The target was a CENP-V/GFA domain-containing protein from leotiomyceta.

Target sequence: MTSGRCMCGELRYEYQGEPLQKALCHCLTCRRLSGSTYTTNILVPEKAYKVTVGSPKTYSTKQDSGMMLTYSFCATCGCTISKIGDAEDFKGIVIVQAGSLDDDAVFKATDPQAELWVSRRVPWLSAMEGRAQMAEFH

Starting minibinder sequence: GEKEKLKKKIKYLAKLMRKLIKKLKKLEKKIKKAKNGKKKLERKAANIKYKLFLARNKYERAKAELAAQ

Predicted starting complex, target first:
Amino acid sequence: MTSGRCMCGELRYEYQGEPLQKALCHCLTCRRLSGSTYTTNILVPEKAYKVTVGSPKTYSTKQDSGMMLTYSFCATCGCTISKIGDAEDFKGIVIVQAGSLDDDAVFKATDPQAELWVSRRVPWLSAMEGRAQMAEFH
Amino acid sequence: GEKEKLKKKIKYLAKLMRKLIKKLKKLEKKIKKAKNGKKKLERKAANIKYKLFLARNKYERAKAELAAQ
């Protein structure tokens, strides 16, 4: 059982089991929604994920690949907890934002397998050594 | 129906995994022999390992779904 929340605690979630994959994403959409250089993403089956407290607000936008990305955030404090995409590879998957995890040890152990959209990595950050460097999502 | 779609997906993924394994084995031989450009080859191998990881996960999920029919 892994849990997370927004900053104010009014929006909370849980997921069961091991993630399907974990990755950093450098795309423009991730840059803008996080206000940072990349997002840290934990992909879990939708069936294993649930919102346990509150109700998220959502916003949908077109991602650089052309897919529609919908992100879920707290209406009170603005923290994003998850995303979903409408591309075939993302059907039935919730993309948890690792920064919203409750347990610091779990967050520190995320250890992504890949970096995605690496052409958009800023020149002042280095690629993670030994990890896949993908042009897009695959 | 749905059973037929799952069987086609499983076949496709199995073929893809075989292709990726073959590609990875060739790269690993090149890495062992490399005098120059080893880091570039290792990066390519890491990317293929990740594609294989994704394909295997999709394959196992599709097999589990078919078995639940």

Nothing was measured at the bench: all structures and effects on binding were computed predictions.

## Mutant 1: Y50T/K51Y

For this binder, Y50T/K51Y was predicted to hinder binding severely. On the binder's second helix, Y50 had hydrogen-bonded to target Q21 and rested against Q113, A114, A132 and M134, while K51 had also touched M134. The mutant could not be placed reliably on the target. Threonine probably covered too little of the ring's footprint, although K51Y may have contributed.

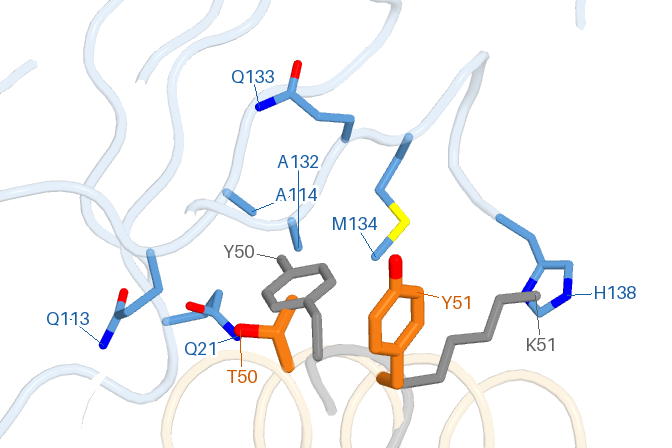
Y50T/K51Y near target Q21, A114 and M134, with old side chains in gray, new ones in orange and target residues in blue. Throughout, dashed lines are the polar contacts of just the one model drawn; the text counts only contacts that most of the models share.

## Mutant 2: N47Y/Y50L

The N47Y/Y50L variant was modelled to bind the target far worse. Binder N47, a helical turn from Y50, had lain along target A132, Q133 and M134 and hydrogen-bonded to the Q133 backbone. No convincing binding arrangement emerged. Adding a ring at 47, removing one at 50, or both could have spoiled the fit.

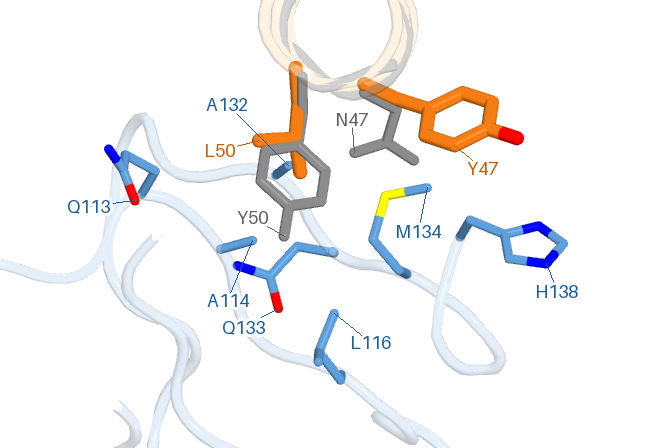
N47Y/Y50L laid onto the earlier pose, near target A114, A132, Q133 and M134.

## Mutant 3: A46L/L54H

Introduced into the current lead, still the starting design, A46L/L54H produced a predicted loss in binding. Binder A46 had only grazed target G130, R131 and A132, and the larger leucine settled against G130. At 54, histidine replaced leucine's packing against target Q21 with a hydrogen bond and reached H138. These plausible contacts did not explain the loss.

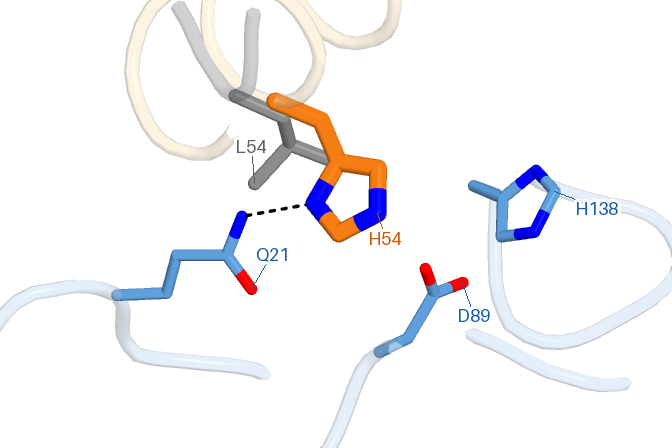
L54H with target Q21, D89 and H138.

## Mutant 4: N47L/R61M

The prediction was that N47L/R61M weakened binding. Leucine removed the polar side chain beside the target's Q133 backbone, and methionine removed the charge from a residue that had leaned on target L20. The mutant's placement was uncertain, so a poor match between leucine and polar backbone was only one possible cause.

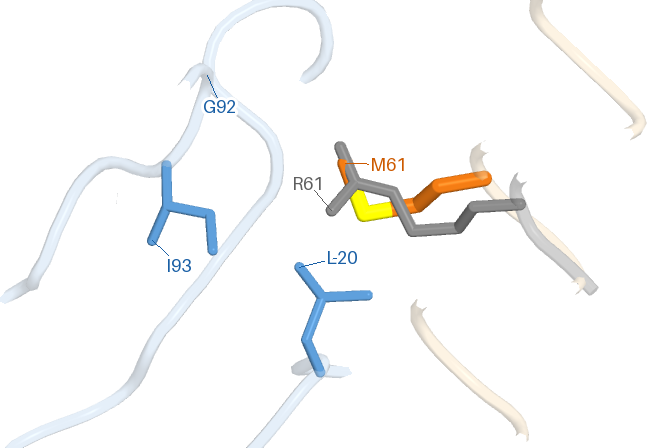
R61M with target L20, G92 and I93.

## Mutant 5: N47H/R61I

The N47H/R61I variant's computed affinity decreased sharply. It put a ring at the position facing target A132 to M134 and a short, branched side chain where arginine had reached target L20. Without a dependable model of the complex, neither mutation could be singled out.

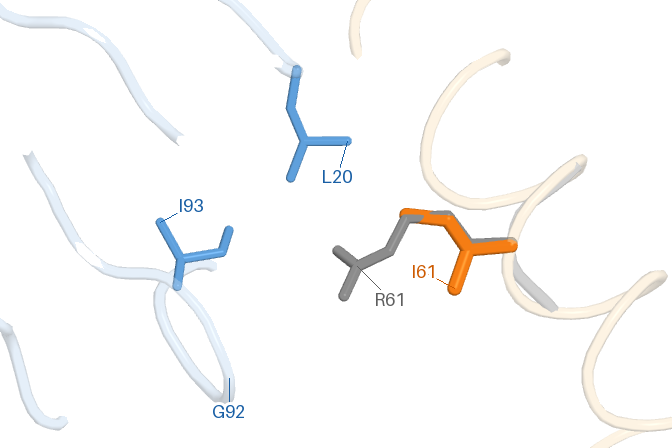
R61I laid onto the earlier pose, beside target L20, G92 and I93.

## Mutant 6: N47W/F53I

In this binder, N47W/F53I was expected to hinder binding greatly. Binder F53 had pressed against target L20, Q21 and Q113, and isoleucine offered a smaller surface. Tryptophan, meanwhile, may have been too bulky for asparagine's place along the target strand carrying Q133. The mutant found no well-defined position.

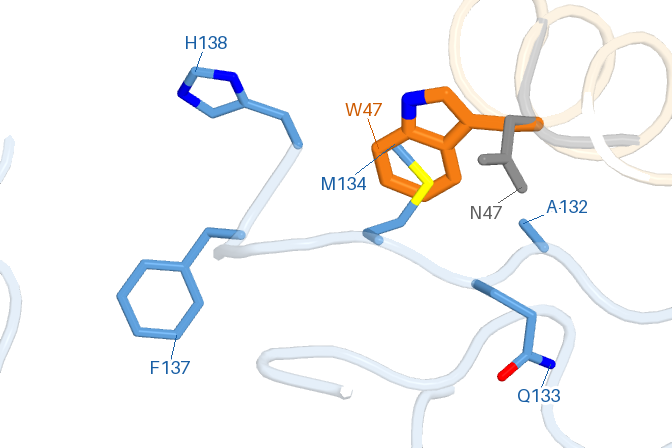
N47W laid onto the earlier pose, near target A132, Q133 and M134.

## Mutant 7: N57L

The N57L variant was predicted to bind the target worse. Binder N57 had hydrogen-bonded to the backbone of target L20, which a leucine side chain cannot do. The new contacts could not be established, but this single mutation suggested that the polar amide mattered. The starting design remained the current lead.

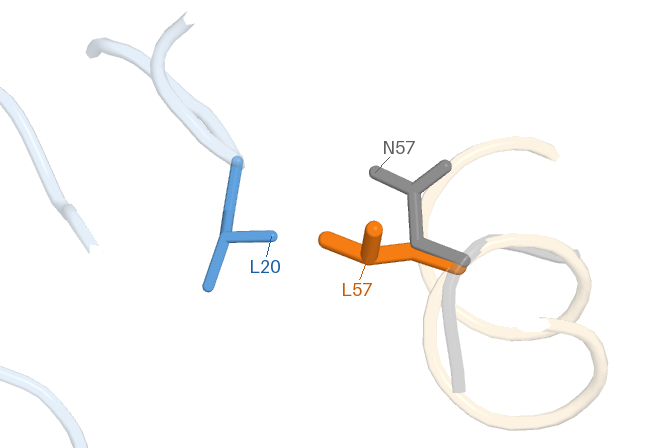
N57L laid onto the earlier pose, beside target L20.

## Mutant 8: K58R

Introduced into the current lead, K58R produced a gain in predicted binding. Lysine had formed a salt bridge with target D89, whereas arginine lay against both E88 and D89. Its broad, positively charged tip may have suited this acidic loop better.

Contacts also shifted farther along the helix. Binder K39 met target E129 and binder A46 met R131 and A132, while Y50 lost its hydrogen bond to target Q21 and its packing against Q113 and A132. The gain may therefore have involved the wider interface. K58R was carried forward.

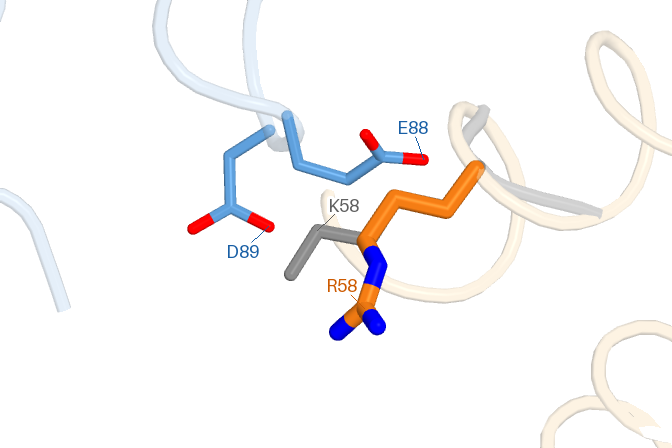
K58R with target E88 and D89, the old binder laid onto the new pose.

## Mutant 9: N47W/R58Y

The expectation from modelling was that N47W/R58Y greatly weakened binding. Tryptophan again replaced the small amide bonded to the target's Q133 backbone, and tyrosine removed the positive charge beside target E88 and D89. Crowding and lost attraction were both plausible, but there was no trustworthy bound structure to distinguish them.

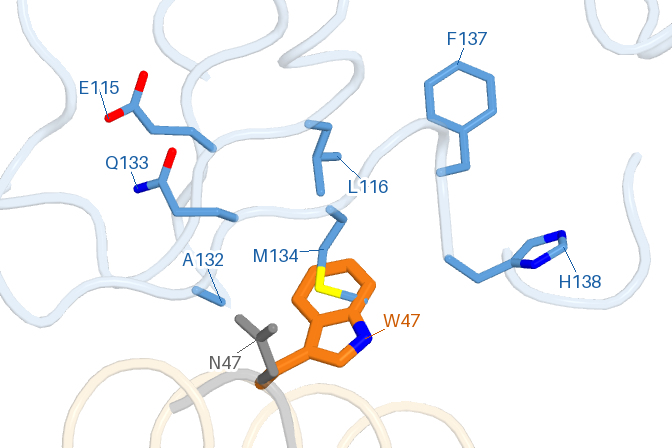
N47W laid onto the earlier pose, near target L116, Q133, M134 and F137.

## Mutant 10: R61N/A64E

The R61N/A64E variant's predicted affinity increased. In the current lead, R61 rested against target K91; asparagine kept that contact and added a hydrogen bond to the K91 backbone. Binder A64 had lacked a steady partner, but glutamate formed a salt bridge with K47 on a target helix. Either new interaction could have supplied the gain, and both mutations joined K58R in the current lead.

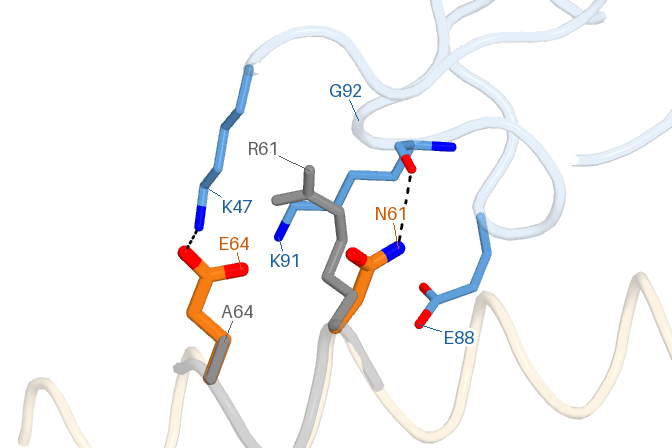
R61N/A64E with target K47, E88, K91 and G92.

## Mutant 11: K39H/N47S

For this binder, K39H/N47S was computed to be roughly binding-neutral. Histidine touched target E129 as lysine had. Serine lost the hydrogen bond to the target's Q133 backbone and only brushed that strand, while binder K51 and L54 lost contact with target M134 and F90, respectively. The bond at 47 thus seemed dispensable here, but the pair was not kept.

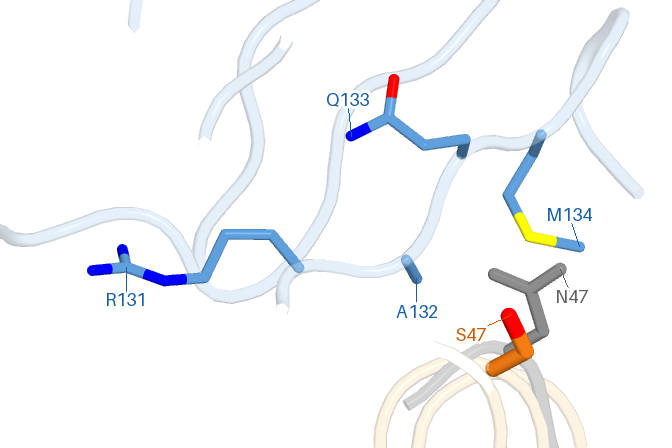
N47S with target R131, A132, Q133 and M134.

## Mutant 12: Y50L/R58K

The Y50L/R58K variant was predicted to bind the target far worse. In the current lead, Y50 touched target Q21, A114, L116, M134 and F137 and hydrogen-bonded to the F137 backbone. Leucine gained A132 but lost L116, F137 and the bond, and binder N47 and K51 slipped off M134. Lysine at 58 restored the salt bridge to target D89, yet it reversed an earlier improvement, so the missing tyrosine could not take all the blame.

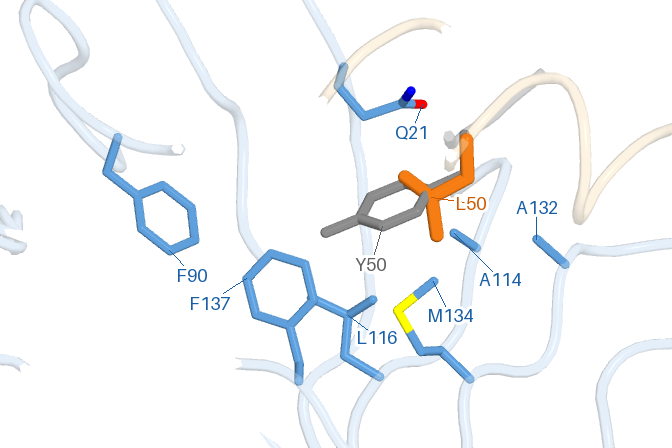
Y50L with target Q21, L116, M134 and F137.

## Mutant 13: E42R/R58E

Placed in the current lead, E42R/R58E produced a large loss in modelled binding. Binder E42 had only skimmed target G130, and arginine there found no steady partner. Glutamate at 58 stayed against target E88 and D89, where like charges probably repelled. Elsewhere, binder Y50 lost its bond to target F137, F53 lost I93 and L54 lost H138.

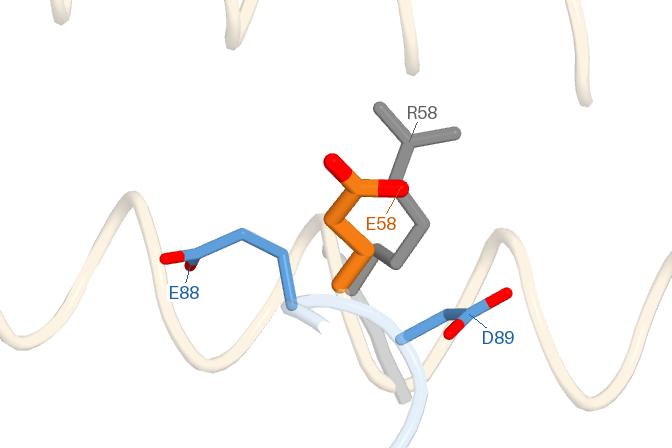
R58E with target E88 and D89.

## Mutant 14: K39P/F53M

The prediction was that K39P/F53M left binding about unchanged. Proline retained the contact with target E129. Methionine preserved phenylalanine's packing against target L20 and Q21, though not L43 and I93, and binder Y50 and N61 each lost some packing. A flexible hydrophobic side chain apparently sufficed at 53, but the current lead stayed as it was.

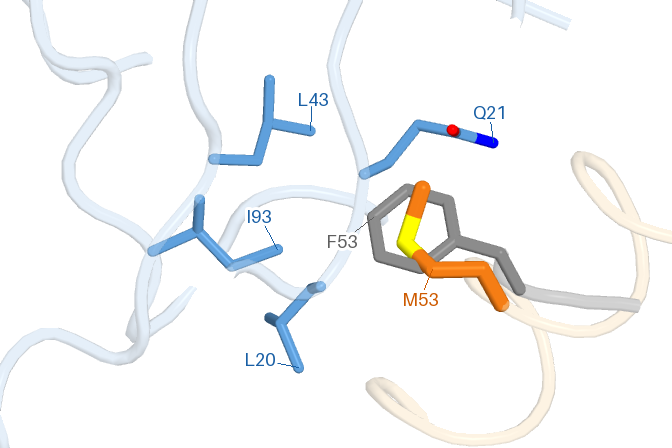
F53M with target L20, Q21, L43 and I93.

## Mutant 15: E42F/N57V

The E42F/N57V variant's modelled affinity decreased. Phenylalanine at 42, like glutamate, scarcely reached target G130. Binder N57 had by now been hydrogen-bonding to the backbone of target D89 and K91; valine lost both bonds and kept only the contact with I93. As with N57L, the likely cost was leaving target backbone without a polar partner, although E42F was not tested alone.

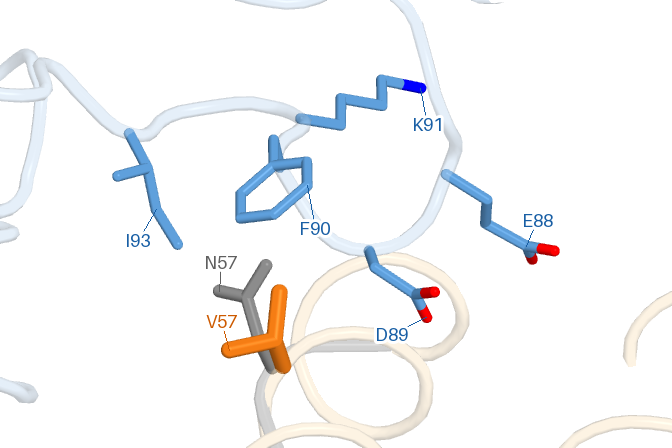
N57V with target D89, F90, K91 and I93.

## Mutant 16: R43Q/N47E

For this binder, R43Q/N47E was predicted to help binding. Glutamine at 43 kept arginine's contact with target Q133 and added G130. Glutamate at 47 preserved both the packing against target A132 and M134 and the bond to the Q133 backbone, suggesting that a slender polar side chain fitted this strand. The small contact changes did not reveal which mutation mattered more, and both entered the current lead.

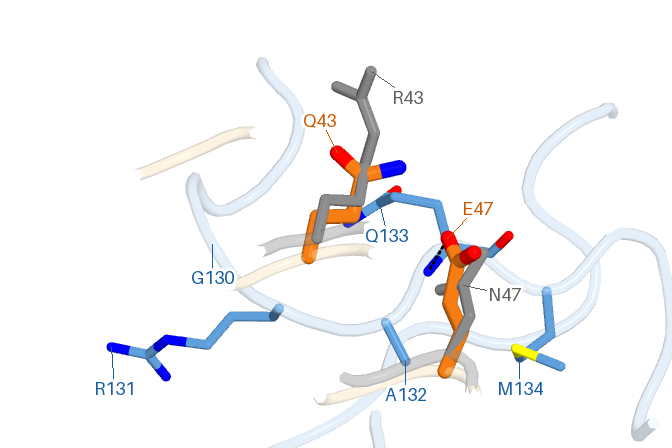
R43Q/N47E with target G130, A132, Q133 and M134.

## Mutant 17: K26R/K51L

The K26R/K51L variant was expected to bind the target about as well as the current lead. Position 26, on the binder's first helix, had no lasting target contact with either side chain. Leucine at 51 lay against target M134 as lysine had. Neither mutation was retained.

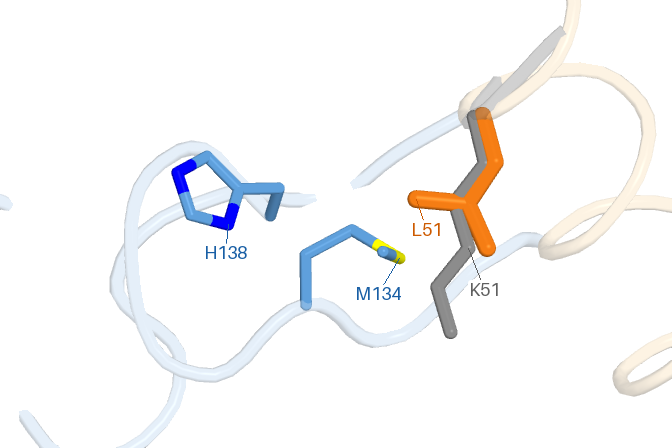
K51L with target M134 and H138.

## Mutant 18: K51L

Introduced alone into the current lead, K51L produced essentially no net change in predicted binding. Contact with target M134 again persisted, suggesting that it relied on lysine's hydrocarbon stem more than its charge. The mutation was not adopted.

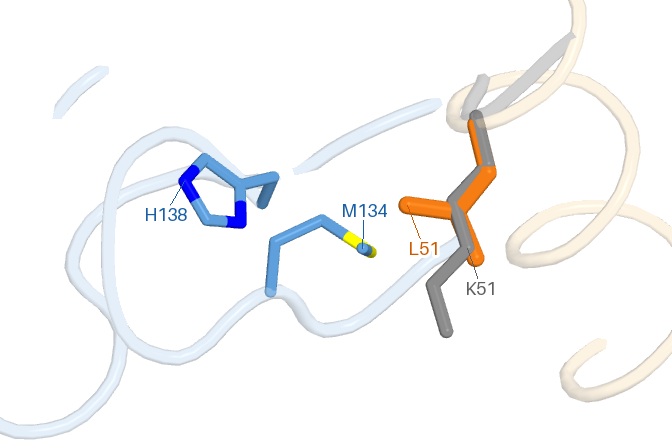
The single K51L mutation beside target M134 and H138.

## What the predictions favored

The best design was mutant 16, which carried R43Q/N47E/K58R/R61N/A64E. It had a confidently modelled interface and was predicted to bind far better than the starting design.

Final sequence: GEKEKLKKKIKYLAKLMRKLIKKLKKLEKKIKKAKNGKKKLEQKAAEIKYKLFLARNRYENAKEELAAQ

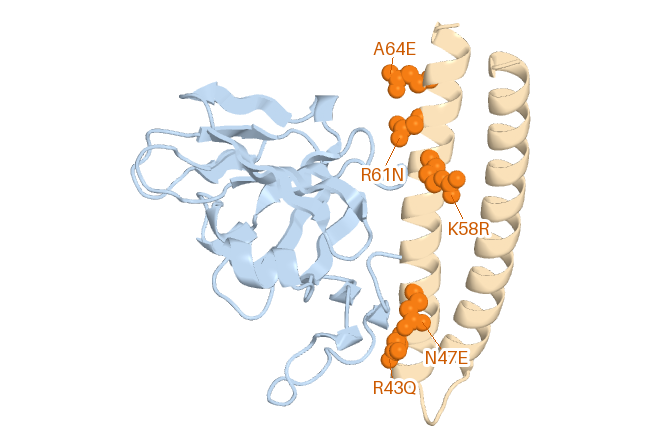
The final complex, with the target in pale blue, the binder in pale orange and side chains that differ from the start as orange spheres.

The binder's second helix carried the interface, apart from a salt bridge between K9 on the first helix and target E88. At its center, the predictions favored tyrosine at 50, packed among target Q21, L116, M134 and F137 and bonded to the F137 backbone. Hydrophobic neighbors accompanied it: phenylalanine at 53 against target L20, L43 and I93, with methionine tolerated, and leucine at 54 against target F90 and H138.

Around that center, they favored polar side chains able to meet target backbone: glutamate at 47 for Q133, and asparagines at 57 and 61 for the loop from D89 to K91. Glutamine at 43 lay against target G130 and Q133. The favored charges were complementary, with arginine at 58 beside target E88 and D89 and glutamate at 64 facing target K47. Among the gains, only K58R was isolated. Binder positions 26, 39 and 51 tolerated the conservative or contact-preserving changes tried.

The predictions argued against shrinking Y50, making 57 hydrophobic, placing an aromatic residue or leucine at 47, and removing or reversing the positive charge at 58. Except at 57, those cautions rested on paired mutations.